# Mutating a nanobody against a Sphaerochaeta plasmid stabilization protein

The target was a plasmid stabilization system protein from Sphaerochaeta, or possibly one domain of it.

Target sequence: MIENVRYTDQFILDVSQVVRYISHVLDNTNAAQRLITSIEKAIENRTSNPEGFEPVHTCKVRQYLYYRIYIKHFTLYYIVIDGTMELRRFISSSRDYSKLL

Starting nanobody: DVQLVESGGGLVQPGGSLRLSCAASGDISSFALVGWYRQAPGKQRELVATIPNSGRLEYADSVKGRFTISRDNAKNTVYLQMNSLRPEDTAVYYCNALRMSSTGRIRDYWGQGTLVTVSS

Structure prediction before any mutation:
């Protein structure tokens, strides 16, 4: 069971850029709010079993296994440390995540 | 539940300076990212500068070396120091703050904006 959610600086920037783009470049605050709500719900739903899904395949040896959640056209990447779900990236699902993780 | 209030805008001559302030009604140290955006007439709103709680400050290329973002958590205020102002800096400047809670809640707040006019 996850006790806390933590956010890296890059994750915060990723989300801010997308939300700002939808709200003010596309002038669609409703769509931006719906995306925020989808992110929140996806996080909440995953906290009950954050490691019960297939880890992200990587060519690099890493200290922590990466996991992912698909949210609309985006993918949220996270790790789990000591009961904390640490959110690390929120990027377009079409991008090559191997260079961004 | 949180209000952001910008101040410090006005009319200034080219080459002049202004300091914008963004006062928050809540604890600004709880915001993950605070930033300044601007919108000139007939243009899209664009990023000017951001300051996270930790990590690297970000500036638009057009303002690097002229603008400085800073925060004073004790005063719940974020500042934008604008030096060497140019007519193309004329815009409404908006403060933005993003809060992300330890329970997964995300809140995005915007101020009402402050007008900066740079003209002779």
């Amino acid at each position: 069971m996850i006790e806390n959610v933590r956010y890296t600086d890059q994750f915060i920037l990723d989300v801010s850029q997308v939300v700002r783009y939808i709200s003010h470049v596309l002038d669609n605050t409703n769509a931006a709010q719906r995306l925020i709500t989808s992110i929140e719900k996806a996080i909440e739903n995953r906290t009950s079993n954050p490691e019960g899904f297939e880890p992200v395949h990587t060519c690099k040896v890493r200290q922590y296994l990466y996991y992912r959640i698909y949210i609309k056209h985006f993918t949220l990447y996270y790790i789990v440390i000591d009961g904390t779900m640490e959110l690390r990236r929120f990027i377009s699902s079409s991008r090559d995540y191997s260079k961004l993780l | 539940d949180v209000q952001l209030v910008e101040s410090g805008g006005g009319l200034v001559q080219p080459g002049g300076s202004l300091r914008l302030s963004c006062a928050a009604s809540g604890d600004i140290s709880s915001f993950a990212l605070v930033g300044w955006y601007r919108q000139a007439p007939g243009k899209q709103r664009e990023l000017v500068a951001t300051i996270p709680n930790s990590g690297r400050l970000e500036y638009a290329d057009s303002v690097k070396g002229r603008f400085t973002i800073s925060r004073d958590n004790a005063k719940n205020t974020v500042y934008l120091q604008m030096n060497s102002l140019r007519p193309e800096d004329t815009a409404v400047y908006y403060c933005n703050a993003l809060r992300m809670s330890s329970t997964g809640r995300i809140r995005d707040y915007w101020g009402q904006g402050t007008l900066v006019t740079v003209s002779s």

The site was mostly helical. One stretch of the target ran from D9 through I12, L13, S16 and R20 to H24 and V25, another included I36, I39, E40 and I43, and a strand contributed Y7. Numbering is sequential along each chain and follows no antibody scheme.

However plausible they look, all structures and binding effects here were computed, not measured. Each mutation was made in the parent sequence, meaning the best nanobody up to that point.

## 1. R105F

In CDR3, R105 formed a salt bridge with target E40. For binding to the target, R105F was predicted to be detrimental. The variant had no reliable pose, but phenylalanine is uncharged, so losing the ion pair was a likely cost.

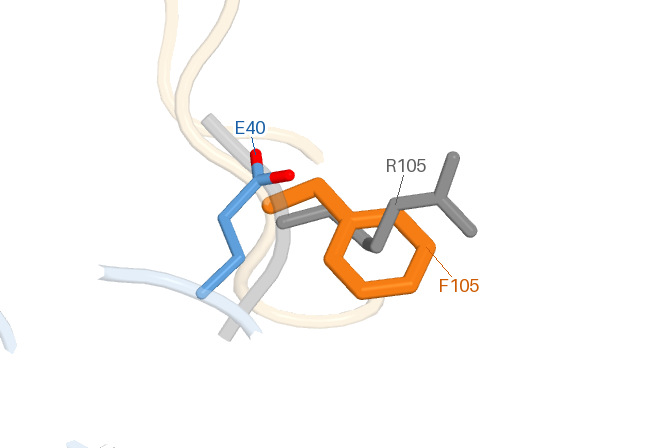
R105F near target E40, with the old side chain gray, the new one orange and target residues blue. Dashes in these pictures mark polar contacts in a single prediction; only those that persist from model to model count as bonds in the text.

## 2. I106L

CDR3 residue I106 lay against target I36, I39 and E40, with a backbone hydrogen bond to E40. Looking at I106L, the computed binding verdict was unfavorable. Its contacts could not be assigned with confidence. Leucine is similarly hydrophobic, so its different branching may have mattered in this parent sequence.

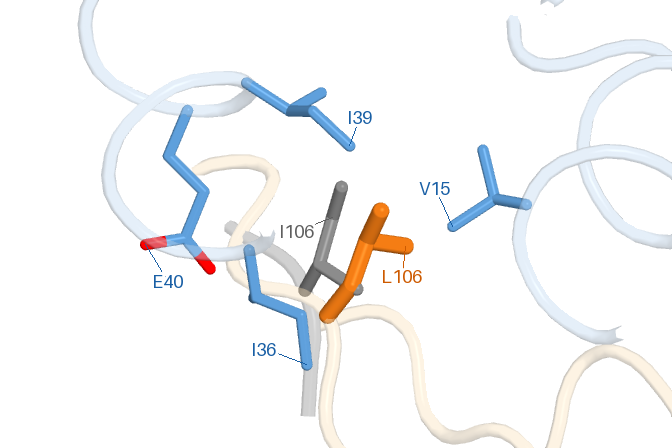
I106L with target V15, I36, I39 and E40.

## 3. G104A

G104 in CDR3 only grazed target V5, Y7, E40 and I43. Between the parent sequence and the G104A variant, the better predicted binder was the parent. No dependable complex emerged. Perhaps there was no room for a methyl group, or the loop needed glycine's backbone freedom.

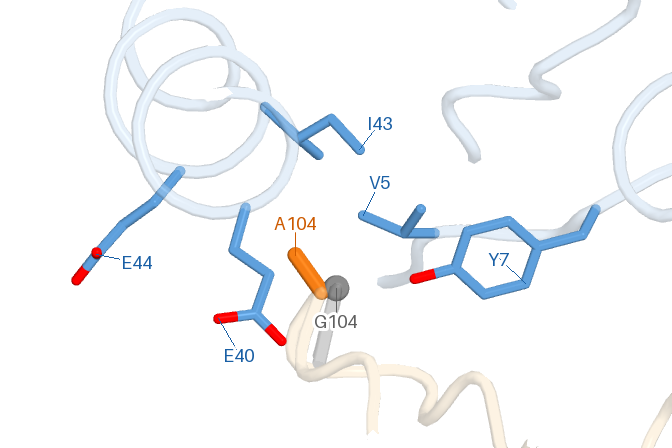
G104A with target V5, Y7, E40, I43 and E44.

## 4. R105I

R105I put a branched hydrocarbon in place of the arginine paired with target E40. This variant's interface was expected to bind worse, and its placement was uncertain. Aromatic and aliphatic replacements had now both lost ground, suggesting that the charge mattered.

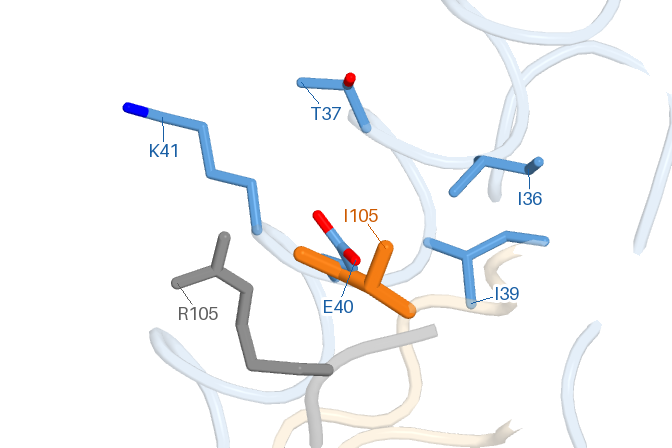
R105I overlaid on the parent pose, with target I36, T37, I39, E40 and K41.

## 5. L33T

L33 in CDR1 touched target I12 and L13. The short version for L33T: likely worse binding, by prediction. Without a trustworthy pose, the best guess was that short, polar threonine covered this hydrophobic patch poorly.

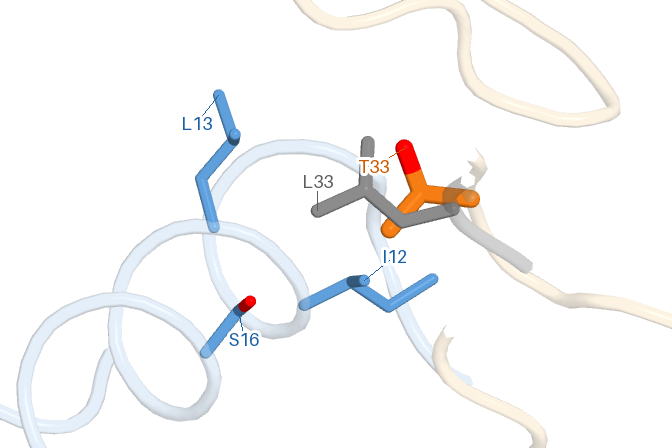
L33T with target I12, L13 and S16.

## 6. I106Y

I106Y placed an aromatic ring where isoleucine met target I36, I39 and E40. For target binding, the mutation was modelled as beneficial, and it entered the parent sequence.

The pose shifted, with Y106 resting against target V15, S16 and I36 while keeping the backbone hydrogen bond to E40. Binder Y37 traded packing for a hydrogen bond to target R20, which also bonded to binder N96, and binder L33 reached target D9. Packing was lost between binder A32 and target I12, and between binder R45 and target H24. The gain may have come from the larger ring, the resettled interface, or both.

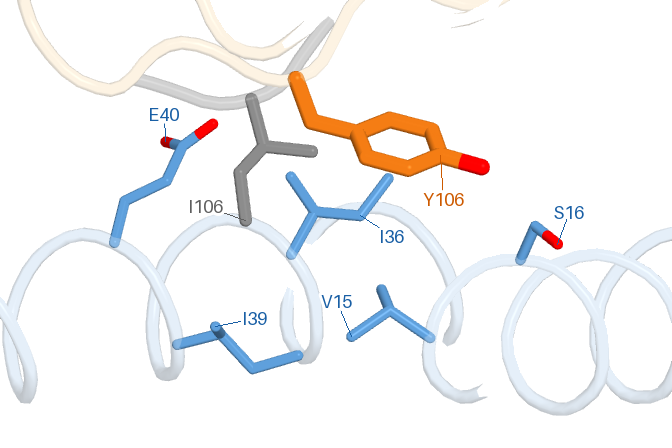
I106Y with target V15, S16, I36, I39 and E40.

## 7. G55L

G55 in CDR2 had no consistent contact with the target. The predicted verdict on G55L was strongly unfavorable, and no convincing pose was found. Contacts did not explain this, though the loop may have required a conformation that glycine adopts more easily.

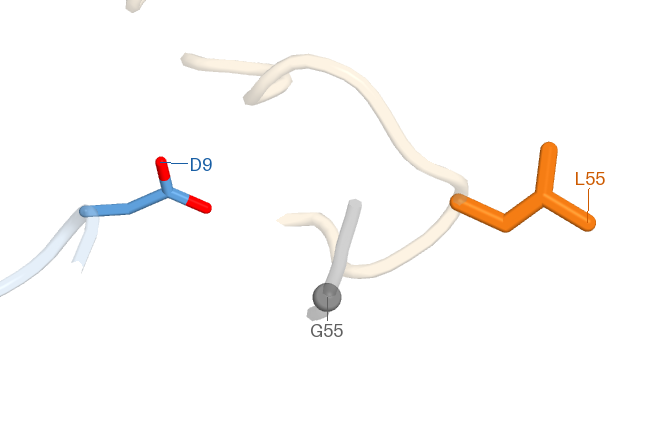
G55L overlaid on the parent pose, with target D9.

## 8. L98E

L98 in CDR3 leaned on target I12. Of the parent sequence and the L98E variant, the parent was by far the better computed binder. The variant could not be placed reliably. Burying a carboxylate against a hydrophobic side chain would probably have been costly.

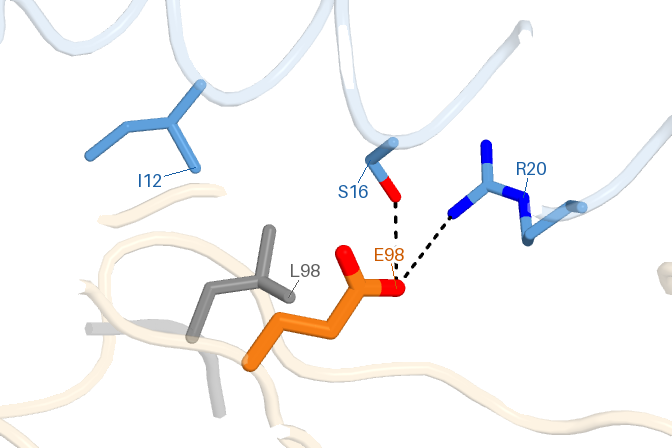
L98E with target I12, S16 and R20.

## 9. M100V

M100 in CDR3 contacted target Y7 and I12. With M100V, the interface was predicted to bind worse. The nanobody took a different pose, in which valine touched target S16. Valine likely lacked the reach and flexibility to span methionine's former partners.

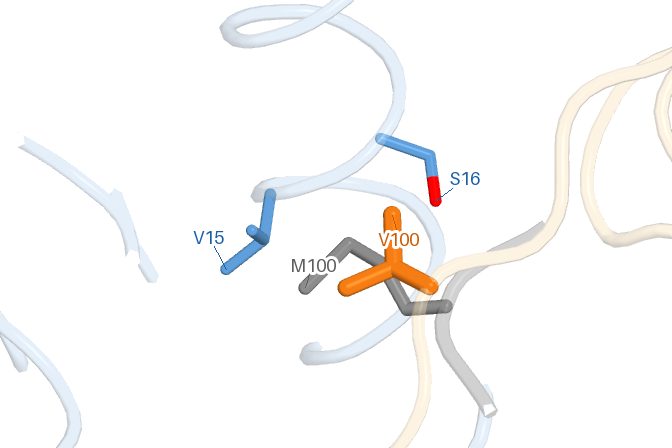
M100V with target V15 and S16, the parent nanobody overlaid on the new pose.

## 10. P52L

P52 in CDR2 sat against target D9. In short, the prediction for P52L was likely better binding, and the mutation was carried forward with I106Y.

In a shifted pose, leucine reached target I12 and L13 as well as D9. Binder A32, Y37 and R45 regained packing against target I12, R20 and H24, respectively. Meanwhile, binder L33, L98 and Y106 lost their respective contacts with target D9, I12 and V15. Fuller coverage of the hydrophobic patch by residue 52 was a plausible reason for the gain.

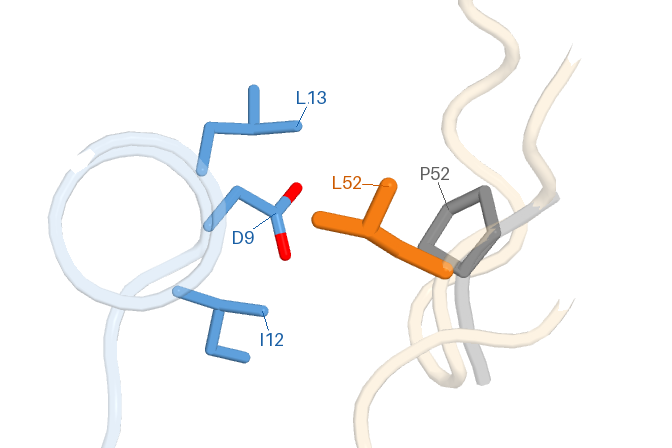
P52L with target D9, I12 and L13, the parent nanobody overlaid on the new pose.

## 11. N96R

At the base of CDR3, N96 hydrogen-bonded to target R20. N96R was computed to be beneficial for binding and joined the parent sequence.

The arginine lay along target S16 and hydrogen-bonded to its backbone. Target R20 gained a backbone hydrogen bond with binder R45 but lost its bond to binder Y37. Binder R105 gave up packing on target E40 and a salt bridge to target E44. Arginine's reach to the helix backbone may have outweighed these losses, despite the target's positive R20 nearby.

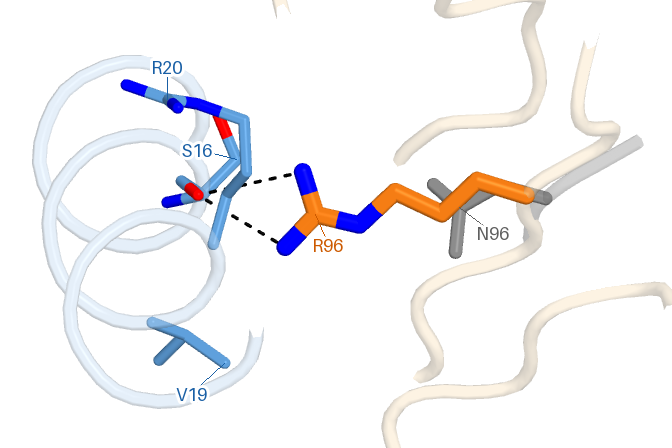
N96R with target S16, V19 and R20.

## 12. S54D

S54 in CDR2 made a hydrogen bond to target D9. For S54D, the modelled verdict was very unfavorable. No pose was credible enough to inspect, but setting one carboxylate beside another probably turned an attraction into a repulsion.

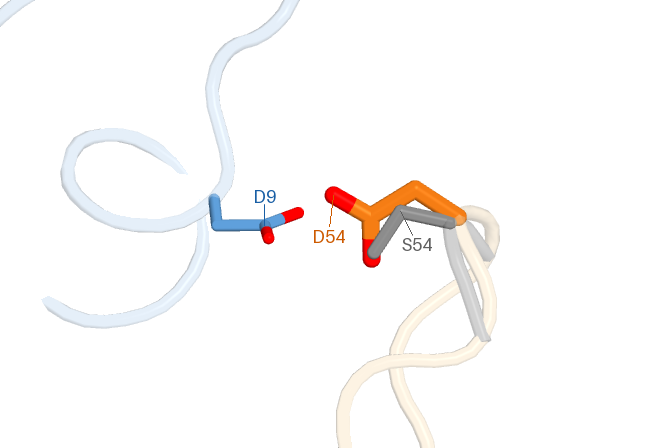
S54D overlaid on the parent pose, with target D9.

## 13. L52Y

Binder L52 now touched target D9 and L13. Between the parent sequence and the L52Y variant, the predictions favored the parent by a wide margin. The variant's binding mode was unresolved. Since leucine had improved on proline, some added reach seemed useful, but tyrosine may have been too bulky.

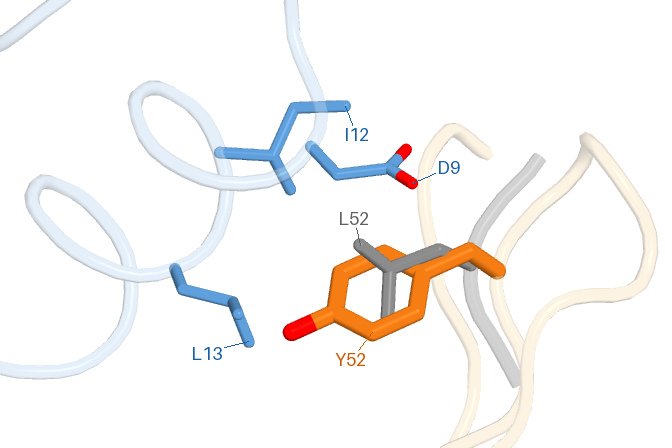
L52Y overlaid on the parent pose, with target D9, I12 and L13.

## 14. D108I

D108 in CDR3 rested against target V19. For the D108I variant, the interface was expected to bind far worse, and no firm pose emerged. The contact offered no explanation, since isoleucine should suit a valine neighbor. Aspartate may have helped shape the loop.

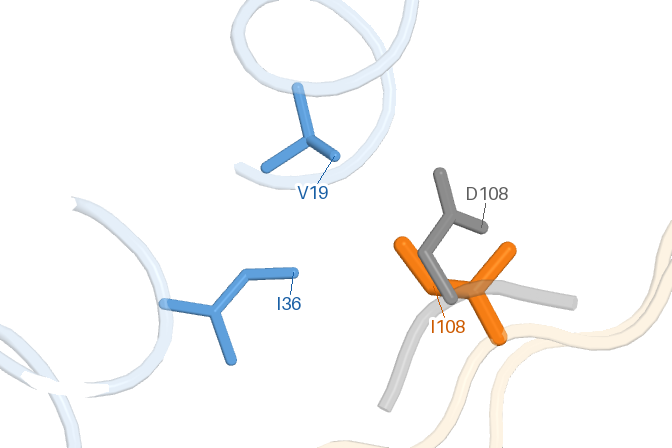
D108I with target V19 and I36.

## 15. R56Y

R56 in CDR2 lay against target D9 and formed a salt bridge with it. The short version of the R56Y prediction: likely much worse binding. The new geometry was uncertain, but tyrosine could not supply the positive charge, which was the probable cause.

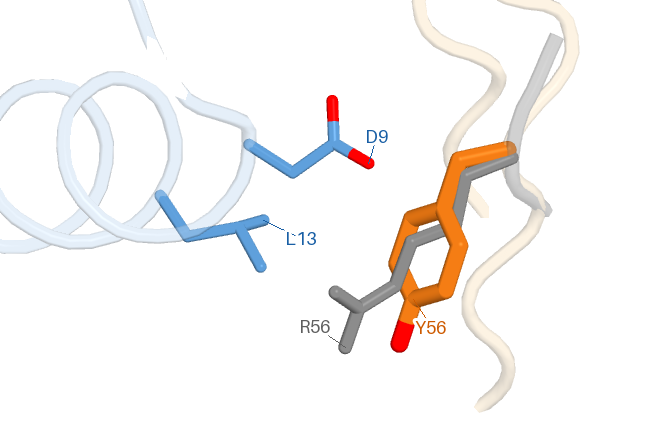
R56Y overlaid on the parent pose, with target D9 and L13.

## 16. Y106L

By now, binder Y106 contacted target Y7, I36, I39, E40 and I43, with a hydrogen bond to Y7 and a backbone hydrogen bond to Q33. For binding, Y106L was predicted to be roughly neutral, so tyrosine stayed.

Leucine touched target I39 and made a backbone hydrogen bond to target E40. Binder S101 and S102 regained backbone hydrogen bonds to target Y7 and V5, respectively, perhaps offsetting the lost ring. Leucine had fared worse than isoleucine in the starting nanobody, so its effect apparently depended on the rest of the interface.

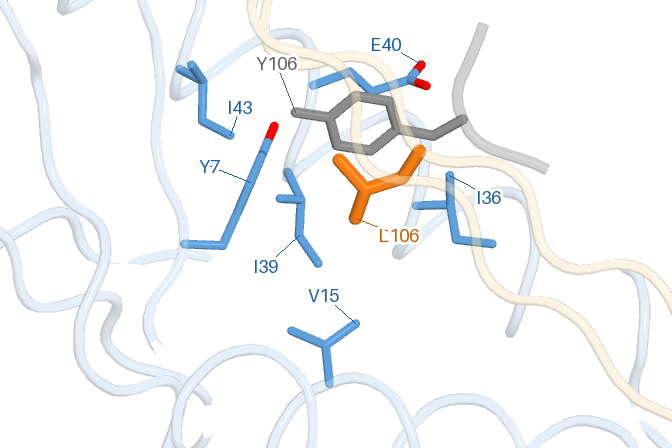
Y106L with target Y7, V15, I36, I39, E40 and I43.

## The final design

The best design carried P52L+N96R+I106Y. It had a confidently modelled interface and was predicted to bind far better than the starting nanobody.

Final sequence: DVQLVESGGGLVQPGGSLRLSCAASGDISSFALVGWYRQAPGKQRELVATILNSGRLEYADSVKGRFTISRDNAKNTVYLQMNSLRPEDTAVYYCRALRMSSTGRYRDYWGQGTLVTVSS

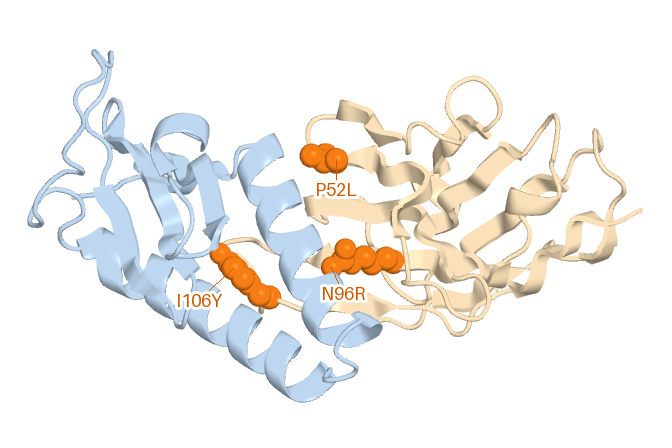
The final complex, with the target pale blue, the nanobody pale orange and the mutated side chains as orange spheres.

## What this target wanted

The predictions favored hydrophobic coverage of target Y7, I12 and L13, supplied by leucines at binder positions 33 and 52 and a long, flexible methionine at 100. Binder position 106 suited tyrosine against the target's I36 to I43 stretch, although leucine did about as well in the final background.

The favored polar partners were binder S54 and R56 for target D9, binder R105 for target E40, and binder R96 for the backbone of target S16. Framework residues Y37, Q44, R45 and W110 covered target R20, H24 and V25, but their importance went untested.

On the binder, the predictions argued against acids at 54 or 98, nonpolar or aromatic replacements for R105, tyrosine at 52 or 56, and shorter side chains at 33 or 100. They also favored keeping G55, G104 and D108, whose sparse contacts understated the apparent cost of changing them.